Student: The target is the carrier domain of gramicidin S synthase 1 from Brevibacillus brevis, and the binder is a nanobody.

Target sequence: APRNEIEETLVTIWQDVLGIEKIGIKDNFYALGGDSIKAIQVAARLHSYQLKLETKDLLKYPTIDQLVHYIKDSK

Starting nanobody: QVQLQESGGGLVQAGGSLRLSCTASGRTDSILLMGWFRQAPGKEREFVATVYWDDGMTDYADSVKGRFTISRDNAKNTVYLQMNSLKPEDTAVYYCAAFVIIRGRYSNAKTYWGQGTQVTVSS

This is the structural model for those sequences.
């Protein structure tokens, strides 16, 4: 899928998991109220799109912008 | 709703092994992954291991890699945690979790928890 579709998918996932309507691609997941449980929920949603993410990856790349870059580079 | 029932906890000497089981019931067709968390006295609940229901992909906390193995039996709606080479620092209440995501335009991510099973590792 195009890069913009991955960003849009991540915005939707973060909105659902965090319960927040306004999500910017440079917002920090943990600053918005994310935690390890919510990180697993994000990873599970991405897994269903065949996008692999380990639980610890969101600690290293806590913004959508960083995470999109990581997803595209790693597989 | 998903209900989770854990079993297999107990008291064991350091270096020993335990196997935890967790069986899911209710609306289990929406489960994407199951896993284990633990909480020691005075500490926050921490991730231990997860396994995806569809393909069996696993993930582990660094503190348990090589000692613990998570596995699943989809036919029995059961997840297992084989804990080997146990250390006193593994002492905690172990909680089973099921992660359910309802697909759709507006869906809620839900996590269901068991009641917990005590694991005590004596030195």
């Amino acid at each position: 899928a195009p890069r913009n579709e991955i960003e849009e998918t991540l915005v939707t996932i973060w909105q659902d998991v965090l319960g927040i309507e306004k999500i910017g691609i440079k917002d920090n997941f943990y600053a918005l109220g994310g935690d390890s449980i919510k990180a697993i929920q994000v990873a599970a949603r991405l897994h269903s799109y065949q996008l692999k993410l380990e639980t610890k990856d969101l600690l290293k790349y806590p913004t959508i912008d960083q995470l999109v870059h990581y997803i595209k580079d790693s597989k | 709703q998903v209900q989770l029932q854990e079993s297999g906890g107990g008291l064991v000497q350091a270096g020993g092994s335990l196997r935890l089981s967790c069986t899911a019931s209710g609306r289990t067709d929406s489960i994407l992954l199951m896993g284990w968390f633990r909480q020691a006295p005075g500490k926050e609940r921490e991730f231990v291991a997860t396994v995806y229901w569809d393909d069996g992909m696993t993930d582990y906390a660094d503190s348990v890699k090589g000692r613990f193995t998570i596995s699943r039996d989809n036919a029995k709606n059961t997840v297992y945690l084989q804990m080997n080479s146990l250390k006193p620092e593994d002492t905690a209440v172990y909680y089973c979790a099921a992660f359910v995501i309802i697909r759709g335009r507006y869906s809620n991510a839900k996590t269901y928890w068991g009641q917990g099973t005590q694991v005590t590792v004596s030195s």

Where does it sit?

Tutor: Mainly along the target helix carrying I37, I40, Q41, A44 and H47, and the following stretch from K52 to K56. Numbering is sequential along each chain, not an antibody scheme. All structures and changes in binding here are computed, and none is confirmed by measurement.

Student: The first step is Y52V/D54S, in the binder's CDR2. Y52 hydrogen-bonds to the backbone of target A43 and rests against A44 and H47, while D54 hydrogen-bonds to H47. What happens?

Tutor: The pair is predicted to destabilize the complex greatly, and no reliable pose emerges. Valine lacks tyrosine's reach and serine lacks aspartate's charge, so either could be responsible.

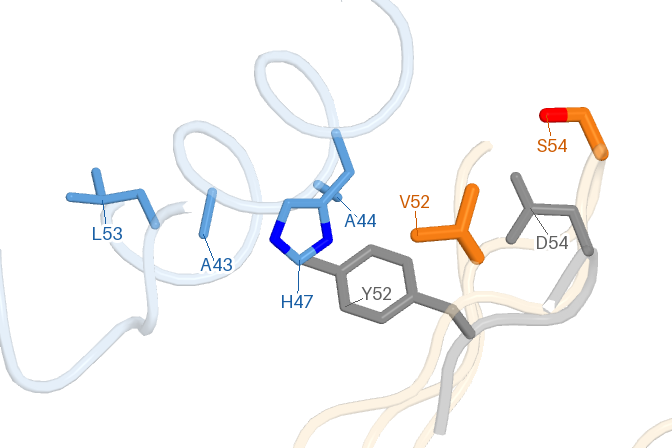
Y52V/D54S beside target A43, A44, H47 and L53, with old side chains gray, new ones orange and target residues blue. These views use one predicted model apiece and draw its polar contacts as dashes; some don't hold up in repeat predictions, and the text doesn't count them.

Student: What about Y52L alone, replacing that same ring against target A44 and H47?

Tutor: It is predicted to destabilize the complex severely, with no trustworthy pose. Leucine is hydrophobic, but probably cannot replace both the ring's flat surface and the hydroxyl's hydrogen bond.

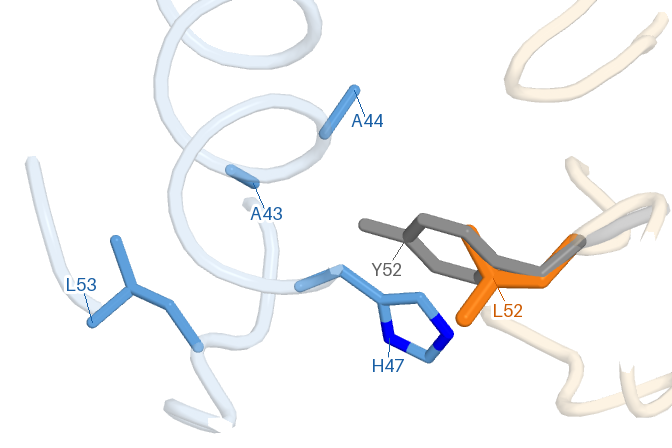
Y52L overlaid on the parent's pose, near target A43, A44 and H47.

Student: Binder D55 also hydrogen-bonds to target H47. How does D55N fare?

Tutor: The prediction is that it destabilizes the complex, and the pose is uncertain. Asparagine keeps the shape but drops the negative charge, suggesting that the charge matters.

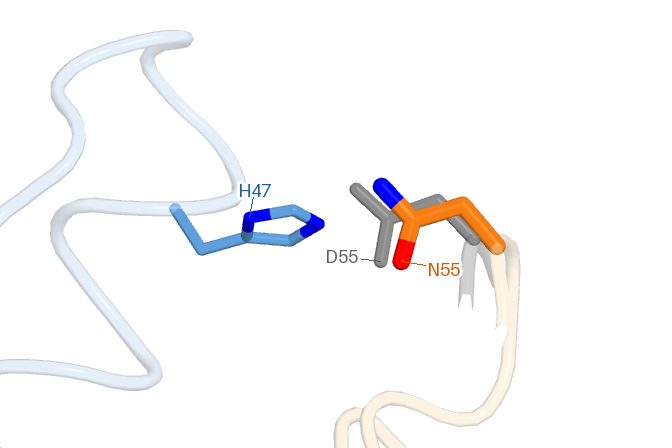
D55N beside target H47.

Student: Next is L32F/I101Y. In CDR1, L32 grazes target A44, and in CDR3, I101 leans on target R45.

Tutor: Together they are predicted to destabilize the complex. No dependable pose shows why, though one or both larger rings may crowd the helix.

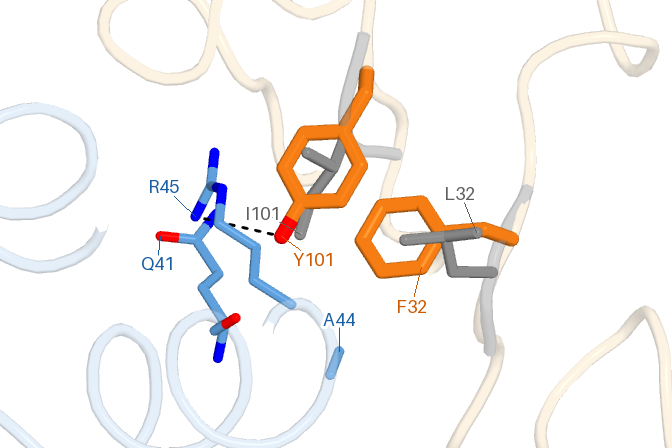
L32F/I101Y near target Q41, A44 and R45.

Student: And M57F? This CDR2 methionine lies against target H47.

Tutor: That mutation is predicted to stabilize the complex greatly, so it enters the parent sequence. F57 lies against target K52 instead, where a rigid ring plausibly supports the lysine's hydrocarbon stem. In this design, binder D55 also forms a salt bridge with K52, and Y52 hydrogen-bonds to the backbone of A44 as well as A43.

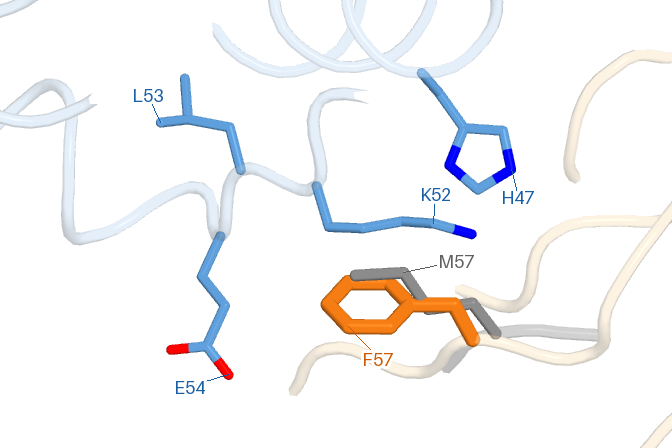
M57F among target H47, K52, L53 and E54.

Student: On that parent, what does D55Y/A109T do? D55 engages target H47 and K52, and A109 in CDR3 touches target Q41.

Tutor: Expect it to destabilize the complex sharply. The pose is unresolved. Removing D55's charge is a likely cost, consistent with D55N, but the threonine may contribute too.

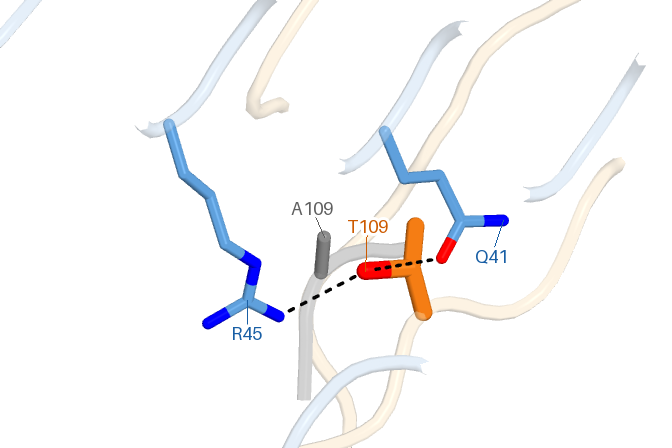
A109T near target Q41 and R45.

Student: Y52S/D55S replaces the tyrosine on target A43, A44 and H47, and the aspartate paired with H47 and K52. What follows?

Tutor: The modelled complex is heavily destabilized, with no convincing placement of the binder. Both serines can hydrogen-bond, but they are probably too short to reach the old partners, and neither is charged.

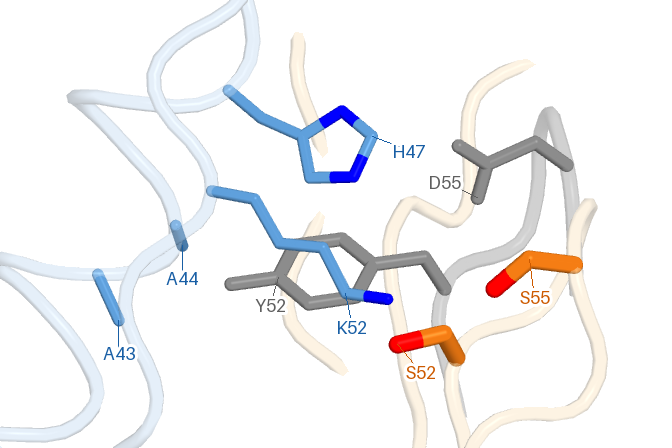
Y52S/D55S near target A43, A44, H47 and K52.

Student: Now L33D/D59E. L33 in CDR1 touches target I40. D59 in CDR2 hydrogen-bonds to the side chain and backbone of target T55, while pressing against the similarly charged E54.

Tutor: This combination is predicted to destabilize the complex substantially, and leaves the pose in doubt. A charge beside hydrophobic I40 could be costly, and the longer glutamate could misalign the bonds to T55. The two effects cannot be separated.

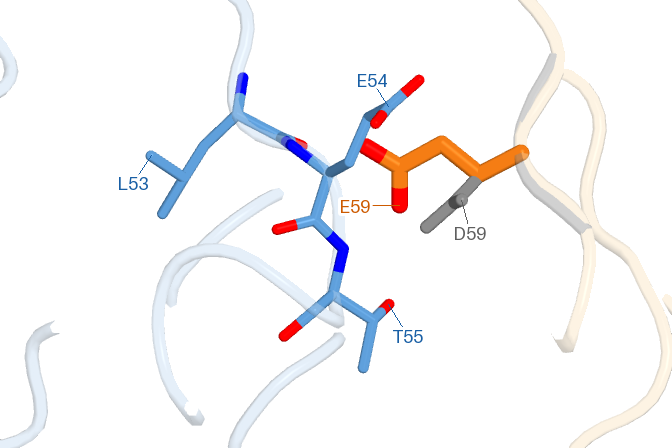
D59E overlaid on the parent's pose, near target L53, E54 and T55.

Student: What if F57L changes the side chain resting on target K52?

Tutor: The complex is predicted to be much less stable. L57 still touches K52, but binder Y52 loses its hydrogen bond to A44. Since methionine also ranks below phenylalanine, the aromatic ring may seat CDR2 in a way these aliphatic side chains cannot.

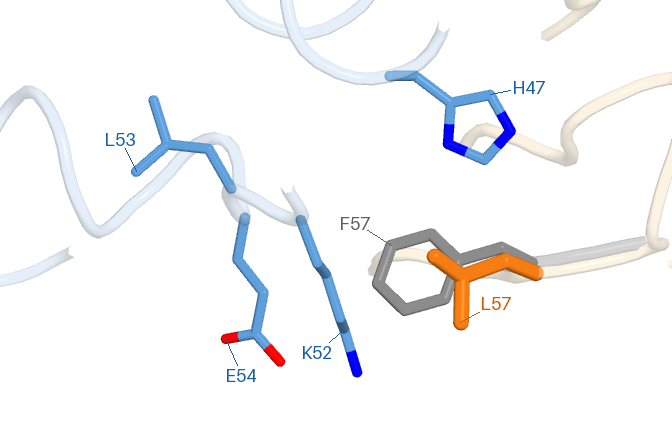
F57L among target H47, K52, L53 and E54.

Student: How about Y52I, where the tyrosine bonds to the backbone of target A43 and A44 and contacts H47?

Tutor: Isoleucine is predicted to destabilize the complex drastically, with no credible pose. Like leucine, it offers a shorter, nonpolar side chain that presumably leaves those backbone groups without their partner.

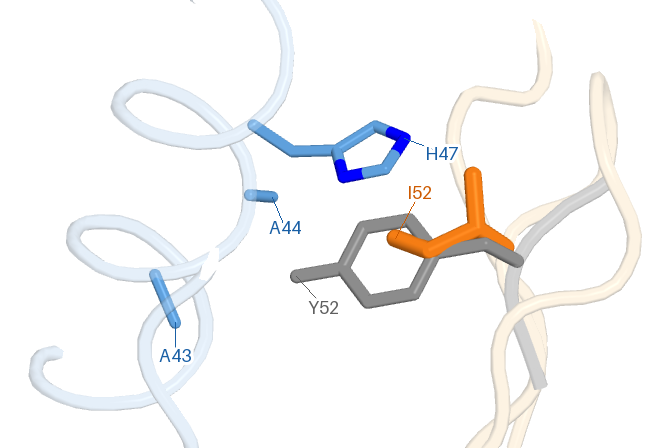
Y52I near target A43, A44 and H47.

Student: Y52N puts a polar group in place of that tyrosine on A43, A44 and H47. What is the result?

Tutor: It too is predicted to destabilize the complex greatly, and the pose stays unsettled. Being able to donate a hydrogen bond seems insufficient without tyrosine's length and ring.

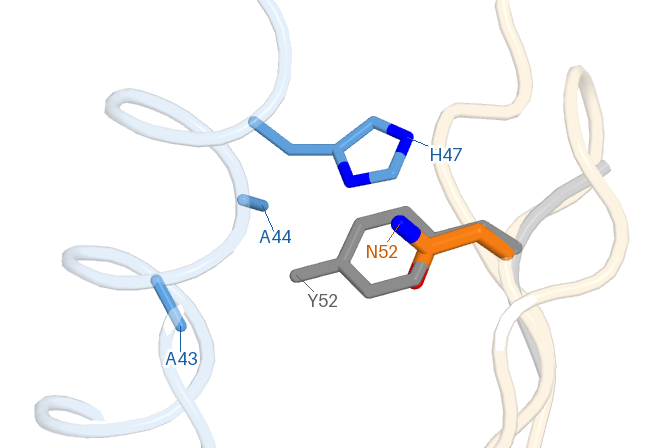
Y52N overlaid on the parent's pose, near target A43, A44 and H47.

Student: And D54G, at the aspartate that hydrogen-bonds to target H47?

Tutor: Glycine destabilizes the predicted complex. It makes no lasting target contact, although binder F57 now touches H47. That gain apparently does not repay the lost hydrogen bond, and glycine may also loosen the loop.

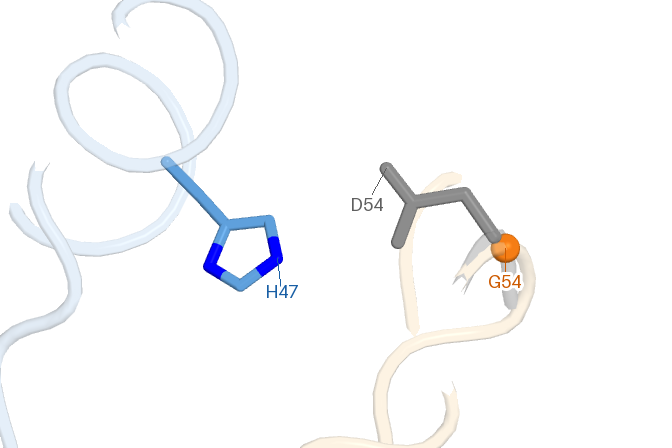
D54G beside target H47.

Student: In CDR3, S107 sits against target D16, on another helix. What does S107Y do?

Tutor: Predicted stability is essentially unchanged, and the parent keeps serine. Y107 lies against target R45 instead, and framework F47 gains contact with target T55. This looks like an even trade of contacts.

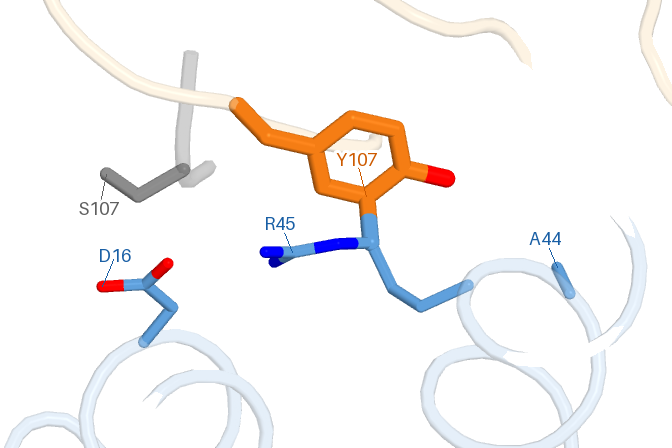
S107Y near target D16, A44 and R45.

Student: Also in CDR3 is I102A/T111V. I102 has no consistent target contact, and T111 hydrogen-bonds to target Q41.

Tutor: These are predicted to stabilize the complex, and both join the parent sequence. A102 stays clear of the target, and V111 only brushes I37 and Q41. Elsewhere, binder F99 gains contact with I37, N108 with V17, and the backbone of A109 hydrogen-bonds to Q41. The loop may settle better, though neither mutation can be credited alone.

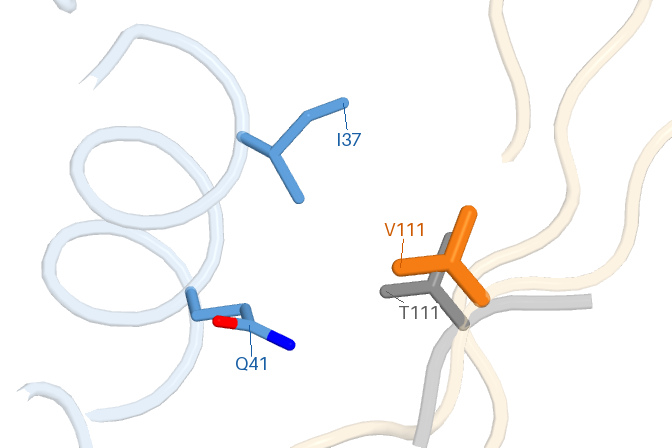
T111V near target I37 and Q41.

Student: From there, consider Y52L/N108S. Y52 holds target A43, A44 and H47, while N108 touches D16 and V17 and hydrogen-bonds to their backbone.

Tutor: The pair strongly destabilizes the computed complex. S108 keeps backbone bonds to D16 and V17 and adds a bond to Q41. L52 touches A44 and H47 but makes no hydrogen bonds. Despite gains elsewhere, including a salt bridge from binder D62 to target K56, the D54–H47, D55–K52 and side-chain D59–T55 links disappear. Given Y52L's result alone, leucine is the likelier cause.

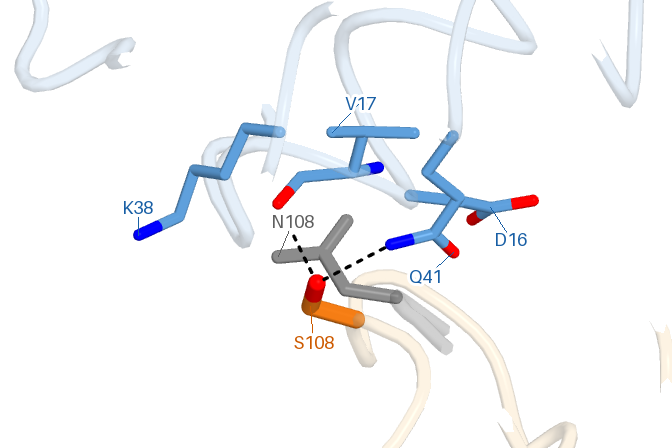
N108S near target D16, V17, K38 and Q41, with the parent overlaid on the new pose.

Student: What about Y52Q/V111I? The tyrosine has those same contacts, and V111 skims target I37 and Q41.

Tutor: They are predicted to destabilize the complex by a wide margin. I111 just reaches I37. Q52 lies against A44 and H47 without the backbone bonds, and the D54–H47 and D55–K52 links go again, even as the D62–K56 bridge appears. Tyrosine may therefore position its CDR2 neighbours, although V111I's share is unknown.

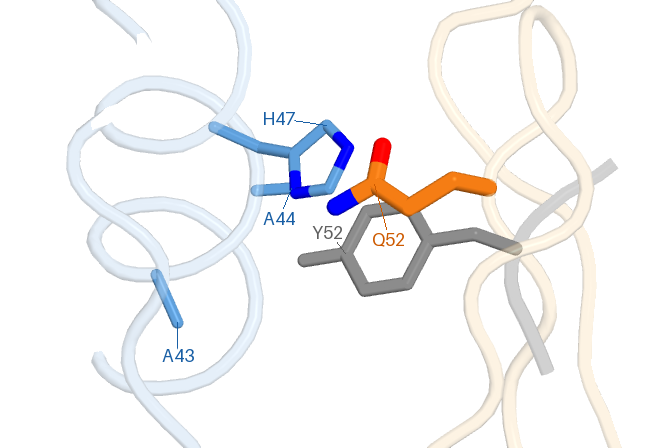
Y52Q near target A43, A44 and H47.

Student: Y52W/F99I changes two aromatics: Y52 on target A43, A44 and H47, and F99 in CDR3 on I37, I40 and Q41. How does that go?

Tutor: A large destabilization of the complex is predicted, without a well-defined pose. Tryptophan is bulkier and places its hydrogen-bond donor differently, while isoleucine may cover less of the hydrophobic patch. Either could account for it.

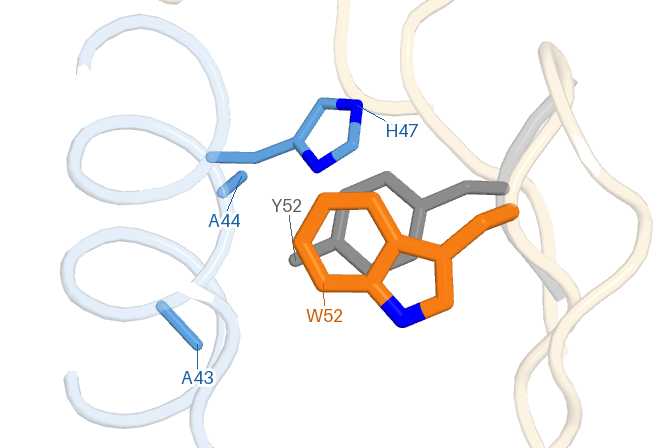
Y52W near target A43, A44 and H47.

Student: And Y52F/D59F? Y52 bonds to the backbone of target A43 and A44, and D59 bonds to T55 beside E54.

Tutor: The predicted effect is to destabilize the complex greatly. F52 retains contact with A44 and H47, F59 lies against L53 and E54, and binder L33 and F57 gain contacts. Yet neither phenylalanine side chain can hydrogen-bond. Extra packing and relief of the repulsion with E54 seemingly cannot replace those bonds, though which loss matters more is unclear.

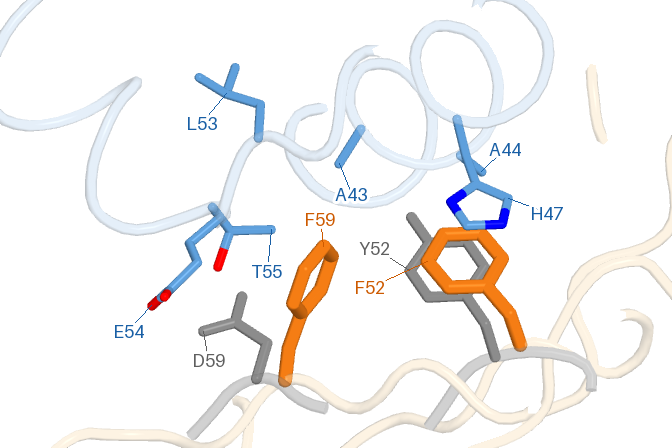
Y52F/D59F near target A43, A44, H47, L53, E54 and T55.

Student: What does L32D/A109D do? L32 makes glancing contact with target A44, and A109 hydrogen-bonds through its backbone to Q41.

Tutor: It is predicted to stabilize the complex, and both mutations are kept. D32 has no persistent target contact. D109 touches and hydrogen-bonds to Q41 and forms a salt bridge with R45. Binder I101 gains contacts with Q41, A44 and R45, while F99 loses Q41 and N108 loses V17. The new charge pair is a plausible reason, but D32 may contribute.

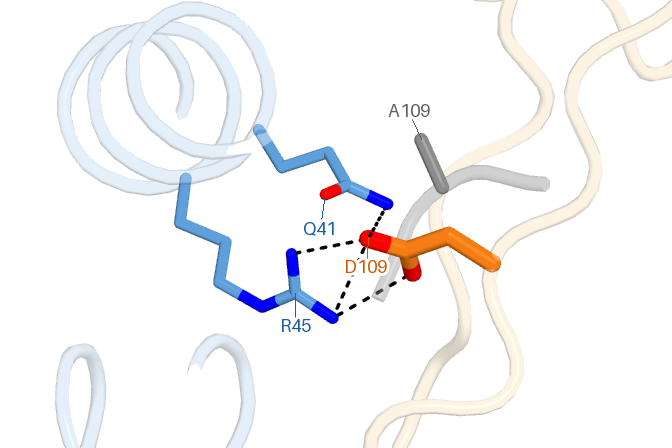
A109D near target Q41 and R45.

Student: Which design is best overall?

Tutor: That one, carrying L32D/M57F/I102A/A109D/T111V. It is predicted to form a far more stable complex than the starting nanobody, and its interface is modelled with confidence.

Final nanobody: QVQLQESGGGLVQAGGSLRLSCTASGRTDSIDLMGWFRQAPGKEREFVATVYWDDGFTDYADSVKGRFTISRDNAKNTVYLQMNSLKPEDTAVYYCAAFVIARGRYSNDKVYWGQGTQVTVSS

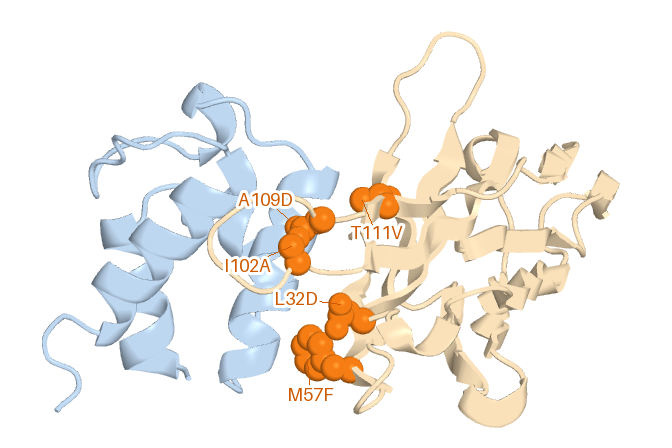
The whole final complex, with the target pale blue, the binder pale orange and side chains that differ from the start as orange spheres.

Student: So what does this target want from a binder?

Tutor: The predictions favor a hydrophobic patch alongside precisely placed polar groups. Target I37 and I40 are covered by aromatic side chains, from binder F37, F47, F99 and W113. In CDR2, the preference is for tyrosine at 52, bonding to the backbone of A43 and A44, and phenylalanine at 57, against K52. Aspartates at 54 and 55 suit H47, with D55 also pairing with K52, while D59 holds T55.

In CDR3, the favored design sets an aspartate at 109 against Q41 and R45, with I101 packing nearby. R105 forms a salt bridge with target D16, though no step tests it.

Above all, the predictions argue against replacing Y52, since every design that does so fares much worse. They also discourage an aliphatic side chain at 57, removing the CDR2 aspartates, and trading hydrogen bonds in that loop for more packing.